The target is GpW, a protein from Alphaproteobacteria, though this sequence may be just one domain of it. The site in question spans two helices and a neighbouring stretch of strands and loops. The binder is a nanobody.

Target sequence: MTLIELKARHSALLAARYSGTRSVSYDGKSVTYGSDAEMAAAIADIERRIAAMERGPGRIFRPHAVKDL

Starting nanobody: QVQLVESGGGLVQAGGSLRLSCAASGRTSSINAIGWFRQAPGKEREIVGAIAWRKSITYYADSVRGRVTISRDYAQNTVYLQMNSLKPEDTAVYYCAADLAPTSFLGLGEGYYDYWGQGTQVTVSS

Modelled complex:
């Protein structure tokens, strides 16, 4: 799954959740979630995956130091 | 590491019903979703619907929405596709497929699915 696809799904889930629905449309298809808790879990999973992809494989983790600036 | 076997296909008249079964074996605890796909003669394989294995997340394609239901039997490691109000355009080979990715969303294309059954023929006569 690409970063663009993940961000699109993230936006679709947020929009559906703020509208109070459990039907989320992505890729032109409507997916049904059984609860708000499952939608919240999907949002958290997507956010984690986006963060991982923006770091990239083998990227240096930043310690809490400013020396590399 | 996962084997899938479809069964329940056959010949049925338009307006009839059919229940397909997808029996999973092997490392079934690793399955996160089951998808049902079909391929009609001369057409590309398309998703019919999908269900998460351990969550309440479902998808049904518009062409079958309201006419199909996917359900699970954890004790038998089996997923069912109940099809009602069948039409001649539902004629296809039906496949089940397993997605083992640890995710909270459904893959809606065949590229998300790692393991596939051999398929079962469904023929709907007019």
């Amino acid at each position: 799954m690409t970063l663009i696809e993940l961000k699109a799904r993230h936006s679709a889930l947020l929009a559906a959740r703020y509208s109070g629905t459990r039907s989320v449309s992505y890729d032109g298809k409507s997916v049904t979630y059984g609860s708000d808790a499952e939608m919240a879990a999907a949002i958290a999973d997507i956010e984690r995956r986006i963060a991982a992809m923006e770091r990239g494989p083998g990227r240096i983790f930043r310690p809490h130091a400013v020396k590399d600036l | 590491q996962v084997q899938l076997v479809e069964s329940g296909g056959g010949l049925v008249q338009a307006g009839g019903s059919l229940r397909l079964s997808c029996a999973a074996s092997g490392r079934t605890s690793s399955i996160n979703a089951i998808g049902w796909f079909r391929q009609a003669p001369g057409k590309e394989r398309e998703i019919v619907g999908a269900i998460a294995w351990r969550k309440s997340i479902t998808y049904y394609a518009d062409s079958v929405r309201g006419r199909v239901t996917i359900s699970r039997d954890y004790a038998q490691n089996t997923v069912y596709l109940q099809m009602n109000s069948l039409k001649p355009e539902d004629t296809a080979v039906y496949y089940c497929a397993a997605d083992l990715a640890p995710t909270s969303f459904l893959g809606l294309g065949e590229g998300y699915y790692d393991y596939w059954g051999q398929g079962t023929q469904v023929t709907v006569s007019s």

Residues are numbered sequentially along each chain, not by an antibody scheme. Every structure here is predicted, and every effect comes from comparing modelled interfaces, with nothing measured. Each step makes substitutions in the incumbent, the best nanobody so far.

## Step 1: T58L

T58 lies in CDR2, and its contacts are unknown because the starting design cannot be placed reliably. Does predicted binding survive T58L? Yes, essentially unchanged, but the placement is just as uncertain. We keep the starting design.

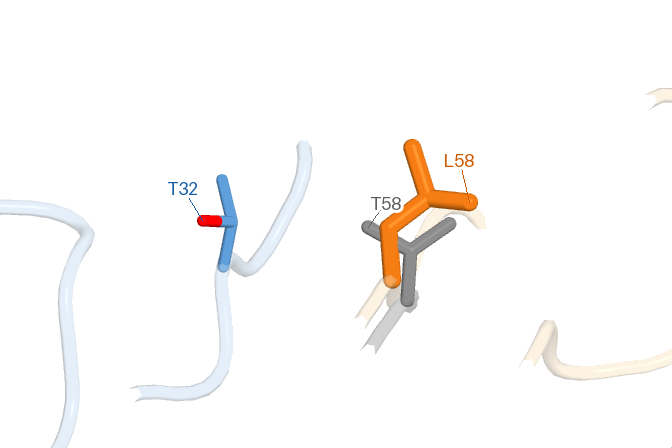
T58L beside target T32, with the old side chain gray, the new one orange and target residues blue. Here and below, any dashes link polar atoms that lie close in one sampled model; the discussion ignores those that don't recur across predictions.

## Step 2: Y112D

Y112, in CDR3, likewise has no contacts we can trust. Is predicted binding diminished in the Y112D variant? No; it is greatly enhanced, and this becomes the incumbent. The nanobody now settles into a credible position, using CDR2 and CDR3. D112 itself only grazes target M1, which hardly explains the gain.

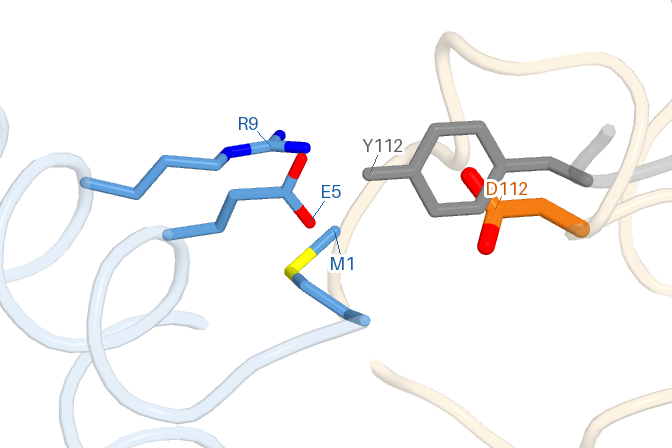
Y112D with target M1, E5 and R9.

## Step 3: K55G/T103L/S104A

K55 in CDR2 brushes target E38. In CDR3, T103 grazes target D45 and R49, while S104 rests on target A41 and D45, bonding to D45 through its backbone. Does K55G/T103L/S104A improve predicted binding? No, it is a regression. Yet L103 leans on target R49, A104 keeps the backbone bond, and binder S56, I57 and P102 gain contacts. Those contacts do not explain the loss.

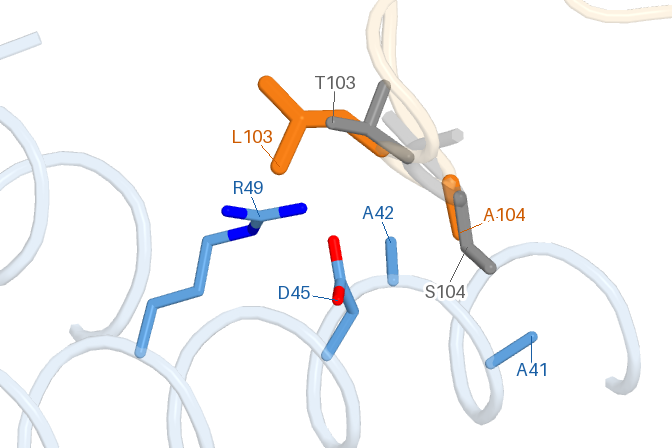
S104A and T103L with target A41, A42, D45 and R49.

## Step 4: K55G/T103S/S104A

Take the same three residues, facing target E38, A41, D45 and R49, with serine at 103. Does modelled binding survive K55G/T103S/S104A intact? Yes, intact, and the incumbent stays. S103 makes threonine's faint contacts, and A104 keeps serine's, so the hydroxyl at 104 seems dispensable. Only position 103 differs from step 3, so in this company serine suits it better than leucine.

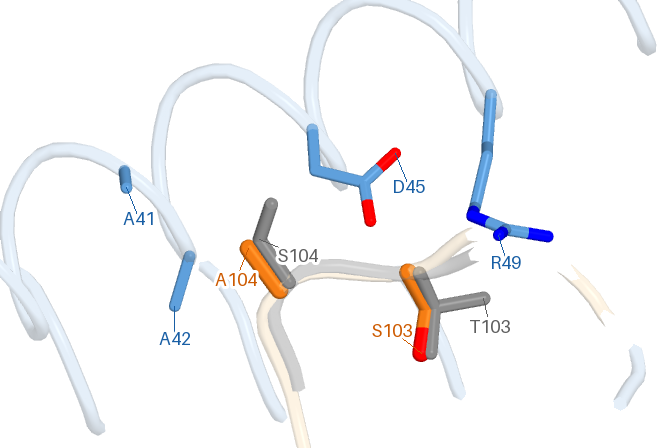
S104A and T103S with target A41, A42, D45 and R49.

## Step 5: S56G/S104F/F105G

The backbone of S56 hydrogen-bonds to target G34 and E38. S104 sits against the target helix, and F105 nestles among target M1, D45, I46 and R49. Is predicted binding diminished by S56G/S104F/F105G? Yes, severely, and the docking becomes unreliable. Losing the ring at 105 plausibly leaves a cavity, while a ring at 104 may crowd the helix, but we cannot divide the blame.

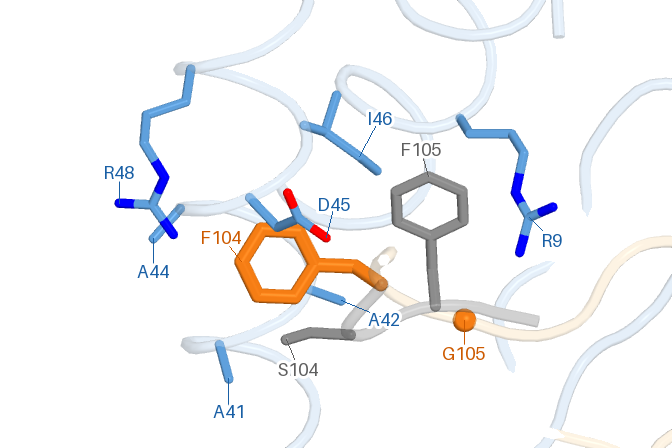
F105G and S104F, laid onto the earlier pose, near target R9, A41, D45 and I46.

## Step 6: L108F

L108 in CDR3 lies against target R9, Y26, K29 and V31. Does L108F represent an improvement in predicted binding? No, a regression, with no dependable placement. Perhaps the loop as it stands cannot seat the larger, stiffer side chain.

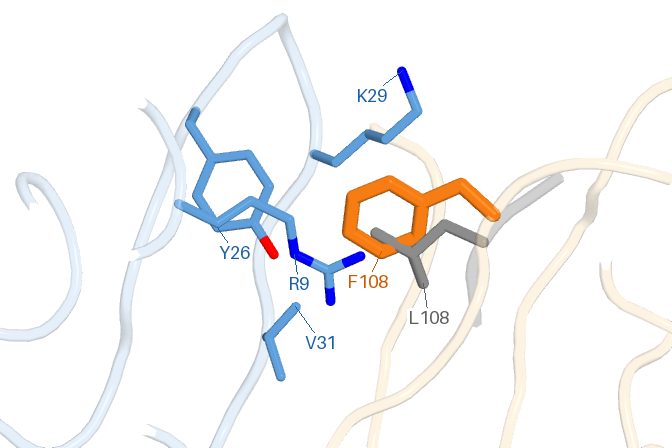
L108F with target R9, Y26, K29 and V31.

## Step 7: S56D/S104K/L106F

S56 bonds to target G34 and E38, S104 to target D45, and L106 to target R9, all through their backbones. Does predicted binding survive S56D/S104K/L106F? No, it weakens sharply, and the pose is uncertain. Aspartate may repel target E38, or the larger residues may displace those bonds.

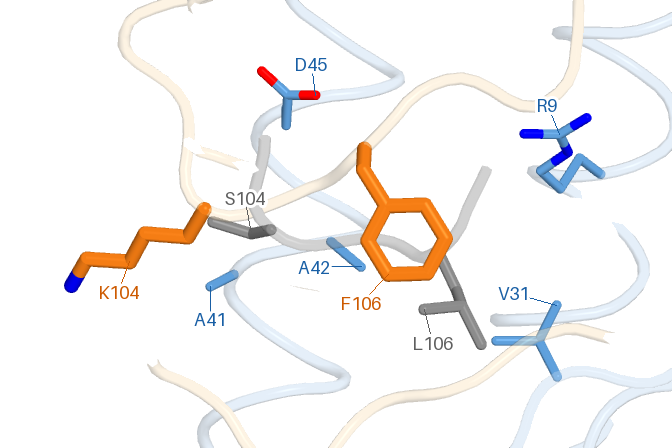
S104K and L106F with target R9, V31, A41, A42 and D45.

## Step 8: T58A/S104A/L106F

In the incumbent, T58 pairs backbone to backbone with target T32, while S104 and L106 hold target D45 and R9. Is modelled binding diminished by T58A/S104A/L106F? Yes, greatly, leaving no trustworthy pose. S104A was tolerated in step 4, so suspicion falls on the other two, especially L106F, which step 7 shares.

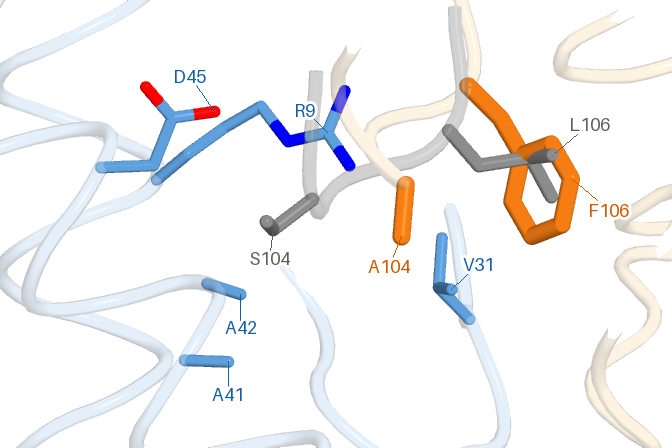
S104A and L106F, laid onto the earlier pose, near target R9, V31, A41 and D45.

## Step 9: T103L/S104A/G107Q

T103 skims target D45 and R49, S104 rests on target A41 and D45, and G107 has no steady partner. Does T103L/S104A/G107Q improve predicted binding? Yes, and all three are carried forward. L103 meets target R49, Q107 reaches target M1, and A104 keeps serine's contacts. Binder P102 gains a backbone bond to target R49 and F105 adds target L6, though L108 leaves target V31.

Step 3 also held T103L/S104A, so the difference lies in gaining Q107, keeping K55, or both. Glutamine may help by covering M1 or by restraining a flexible loop.

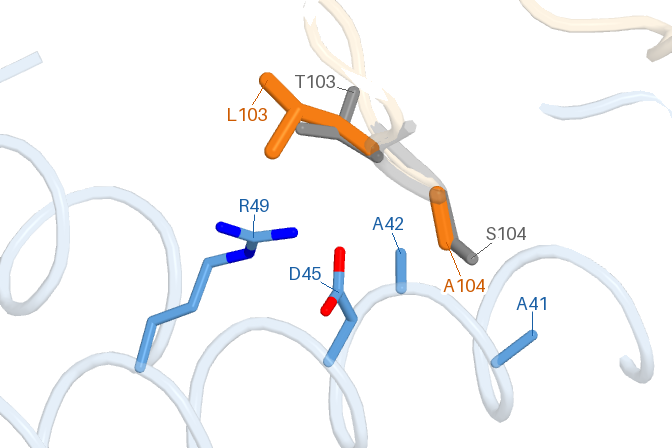
S104A and T103L with target A41, A42, D45 and R49.

## Step 10: T58M/Y59R/L106V

T58 and L106 make backbone bonds to target T32 and R9, and Y59 in CDR2 covers target K29, S30 and V31. Does predicted binding survive T58M/Y59R/L106V intact? No, it falls steeply, and the nanobody cannot be placed with confidence. Arginine trades a flat ring for a positive charge beside target K29, a plausible but unisolated cause.

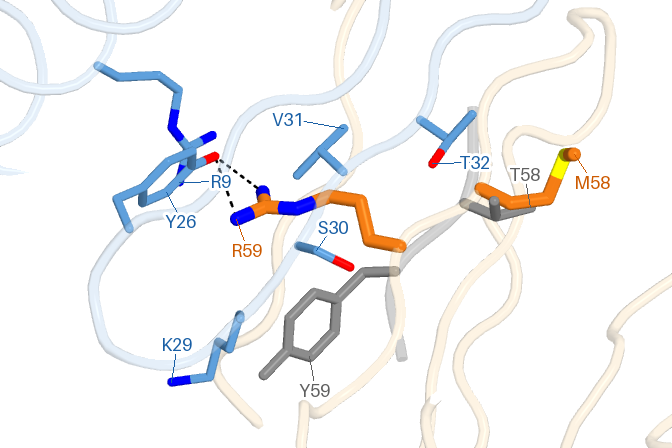
Y59R and T58M with target K29, S30, V31 and T32.

## Step 11: L103S/Q107G/L108F

L103 leans on target R49, Q107 on target M1, and L108 now on target K29 alone. Is predicted binding diminished by L103S/Q107G/L108F? Yes, heavily. F108 spreads across target R9, Y26, K29 and V31, but S103 and G107 make only glancing contact. Binder Y59 also loses target S30, and F105 loses target L6. Giving up the packing at 103 and 107 probably costs more than the ring supplies.

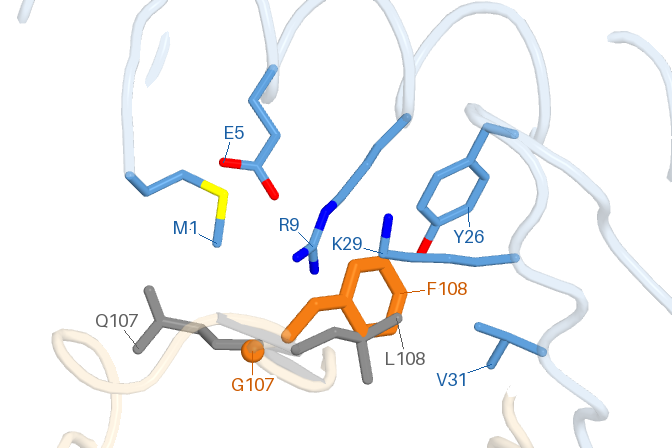
L108F and Q107G with target M1, R9, Y26, K29 and V31.

## Step 12: T58L

We can now ask about T58L with T58 paired to target T32. Does it improve modelled binding? No; binding is neither better nor worse, and we keep threonine. L58 preserves the pairing, though binder F105 slips off target L6. This position appears to work mainly through its backbone.

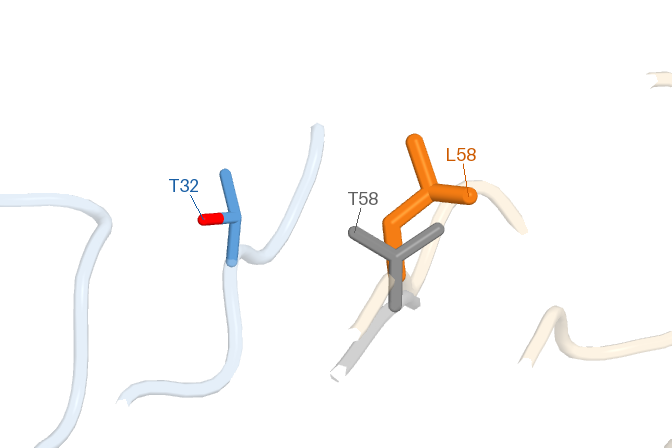
T58L beside target T32.

## Step 13: I57V/T58Y/L103H

I57 in CDR2 lies against target Y33, T58 pairs with target T32, and L103 leans on target R49. Does predicted binding survive I57V/T58Y/L103H intact? No, it weakens. V57 still meets Y33, Y58 adds side-chain contact with T32, and binder L106 reaches target V31. H103, however, hardly reaches R49, and that lost packing may outweigh the additions.

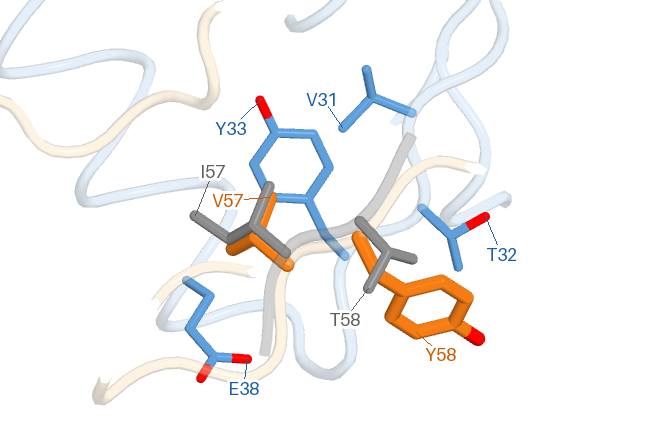
I57V and T58Y with target V31, T32, Y33 and E38.

## Step 14: A52S/K55R/L108F

A52 in CDR2 has no steady target contact, K55 brushes target E38, and L108 rests on target K29. Is predicted binding diminished by A52S/K55R/L108F? No; it is enhanced, giving a new incumbent. S52 stays clear of the target, and R55 skims target E38 and A41. F108 covers target R9, Y26, K29 and V31, although binder Y59 and F105 lose target S30 and L6.

The ring is the most visible gain, and it suits the greasy stems of arginine and lysine. But L108F fared badly in steps 6 and 11, so any benefit seems to depend on its company, perhaps L103 and Q107.

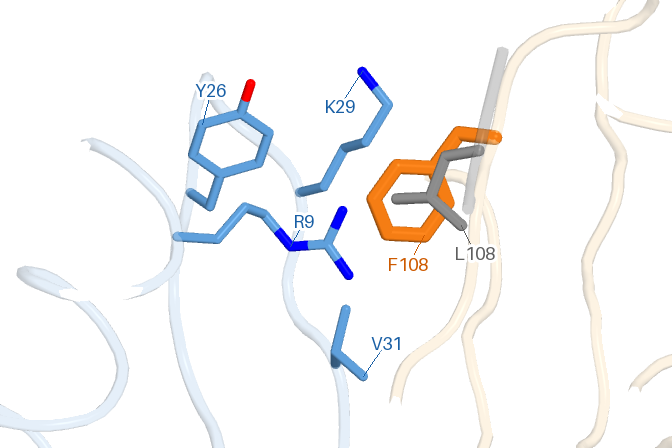
L108F with target R9, Y26, K29 and V31.

## Step 15: F105I

F105 sits among target M1, D45, I46 and R49. Does F105I represent an improvement in predicted binding? No, a regression. I105 keeps M1 and I46 but trades D45 and R49 for target R9 and A42, while binder R55 closes on target E38. Being hydrophobic is apparently not enough, and the ring's breadth probably matters.

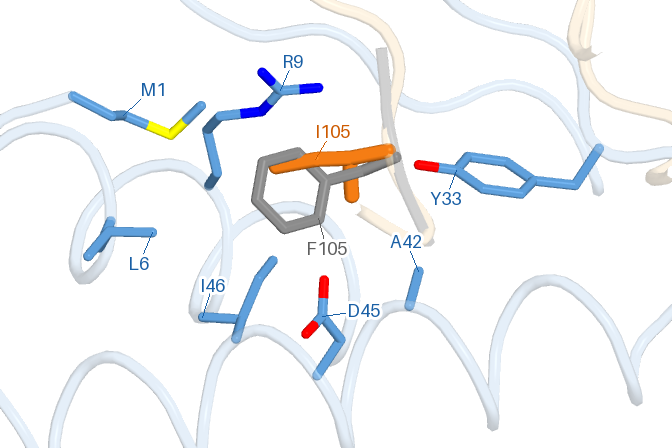
F105I with target M1, R9, A42, D45 and I46.

## Step 16: S56Y/F105D/F108W

S56 bonds to target G34 and E38, F105 lies by target M1 and I46, and F108 covers the patch around target Y26. Does modelled binding survive S56Y/F105D/F108W? No, it weakens drastically. Y56 and W108 keep their predecessors' contacts, and Y56 and R55 press against target E38. D105 even forms a salt bridge with target R9 and a hydrogen bond to target Y33. These probably cannot repay burying a charge and abandoning M1 and I46.

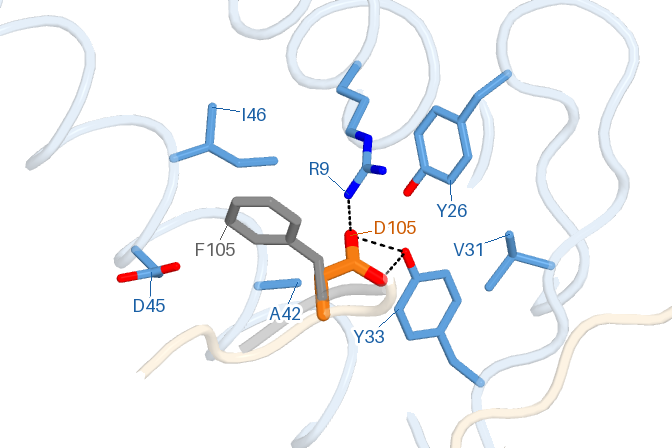
F105D with target R9, Y33, A42, D45 and I46.

## Step 17: S56E/I57L/A104K

S56 holds target G34 and E38, I57 meets target Y33, and A104 fits against target A41 and D45. Is predicted binding diminished by S56E/I57L/A104K? Yes, it is. L57 adds contact with target E38, and binder R55 forms a salt bridge to it. But E56 loses the backbone bond to E38, and K104 brings its charge near target R48. Either mismatch of charge could contribute.

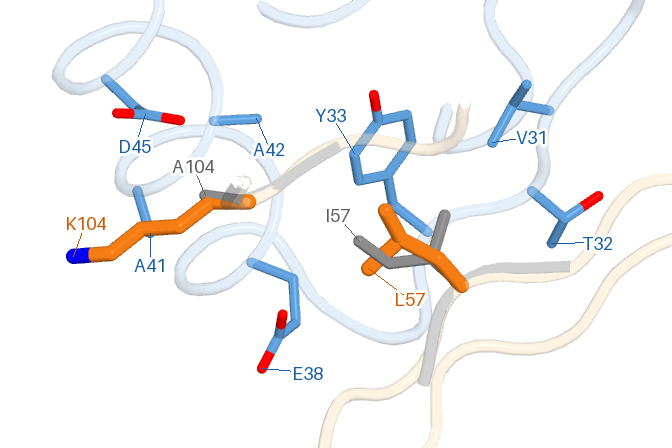
A104K and I57L with target Y33, E38, A41 and D45.

## Step 18: D112Y

D112 only grazes target M1. Does restoring tyrosine with D112Y improve predicted binding? No; it is neither better nor worse, so aspartate stays. Y112 hydrogen-bonds to the backbone of M1. The substitution that mattered so much in step 2 now seems dispensable, perhaps because later changes hold the pose.

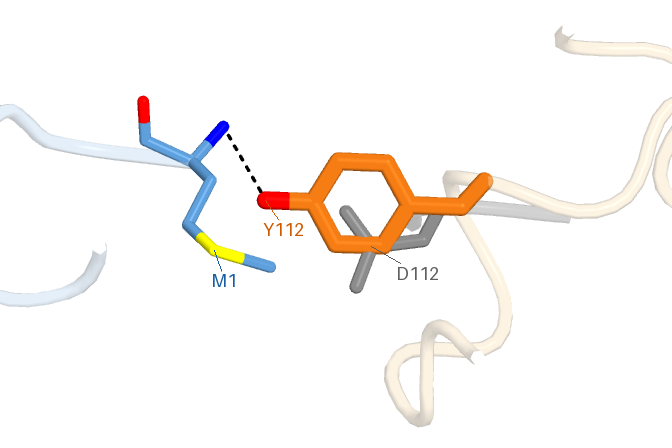
D112Y beside target M1.

## What the target favors

The best design comes from step 14 and carries A52S/K55R/T103L/S104A/G107Q/L108F/Y112D. It is predicted to bind far better than the start, with moderate confidence in its interface.

Final nanobody: QVQLVESGGGLVQAGGSLRLSCAASGRTSSINAIGWFRQAPGKEREIVGAISWRRSITYYADSVRGRVTISRDYAQNTVYLQMNSLKPEDTAVYYCAADLAPLAFLQFGEGDYDYWGQGTQVTVSS

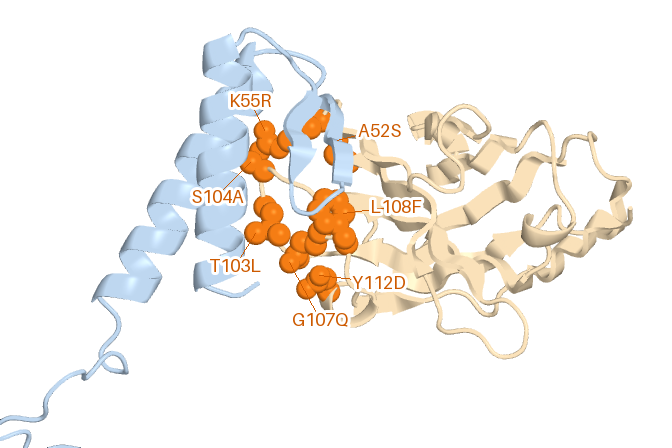
The final complex, with the target pale blue, the binder pale orange and side chains that differ from the start as orange spheres.

The predictions favor a CDR2 that lies along the target's strand. Binder S56 and T58 supply backbone bonds to target G34, E38 and T32, with a hydrophobic I57 on target Y33 and an aromatic Y59 over target K29 and V31. Position 58 accepts leucine as well as threonine.

In CDR3, they favor backbone bonds from binder 102, 104 and 106 to target R49, D45 and R9, a small residue at 104, and phenylalanine at 105 against target M1 and I46. Leucine at 103, glutamine at 107 and phenylalanine at 108 do best together, covering target R49, M1 and the Y26 patch, though none is shown to help alone.

The predictions disfavor replacing F105. More tentatively, since these changes came in groups, they disfavor bulk or positive charge at 104, acids at 56, and replacing Y59 or L106. On this target, a new salt bridge appears to be a poor trade for close packing or an existing backbone bond.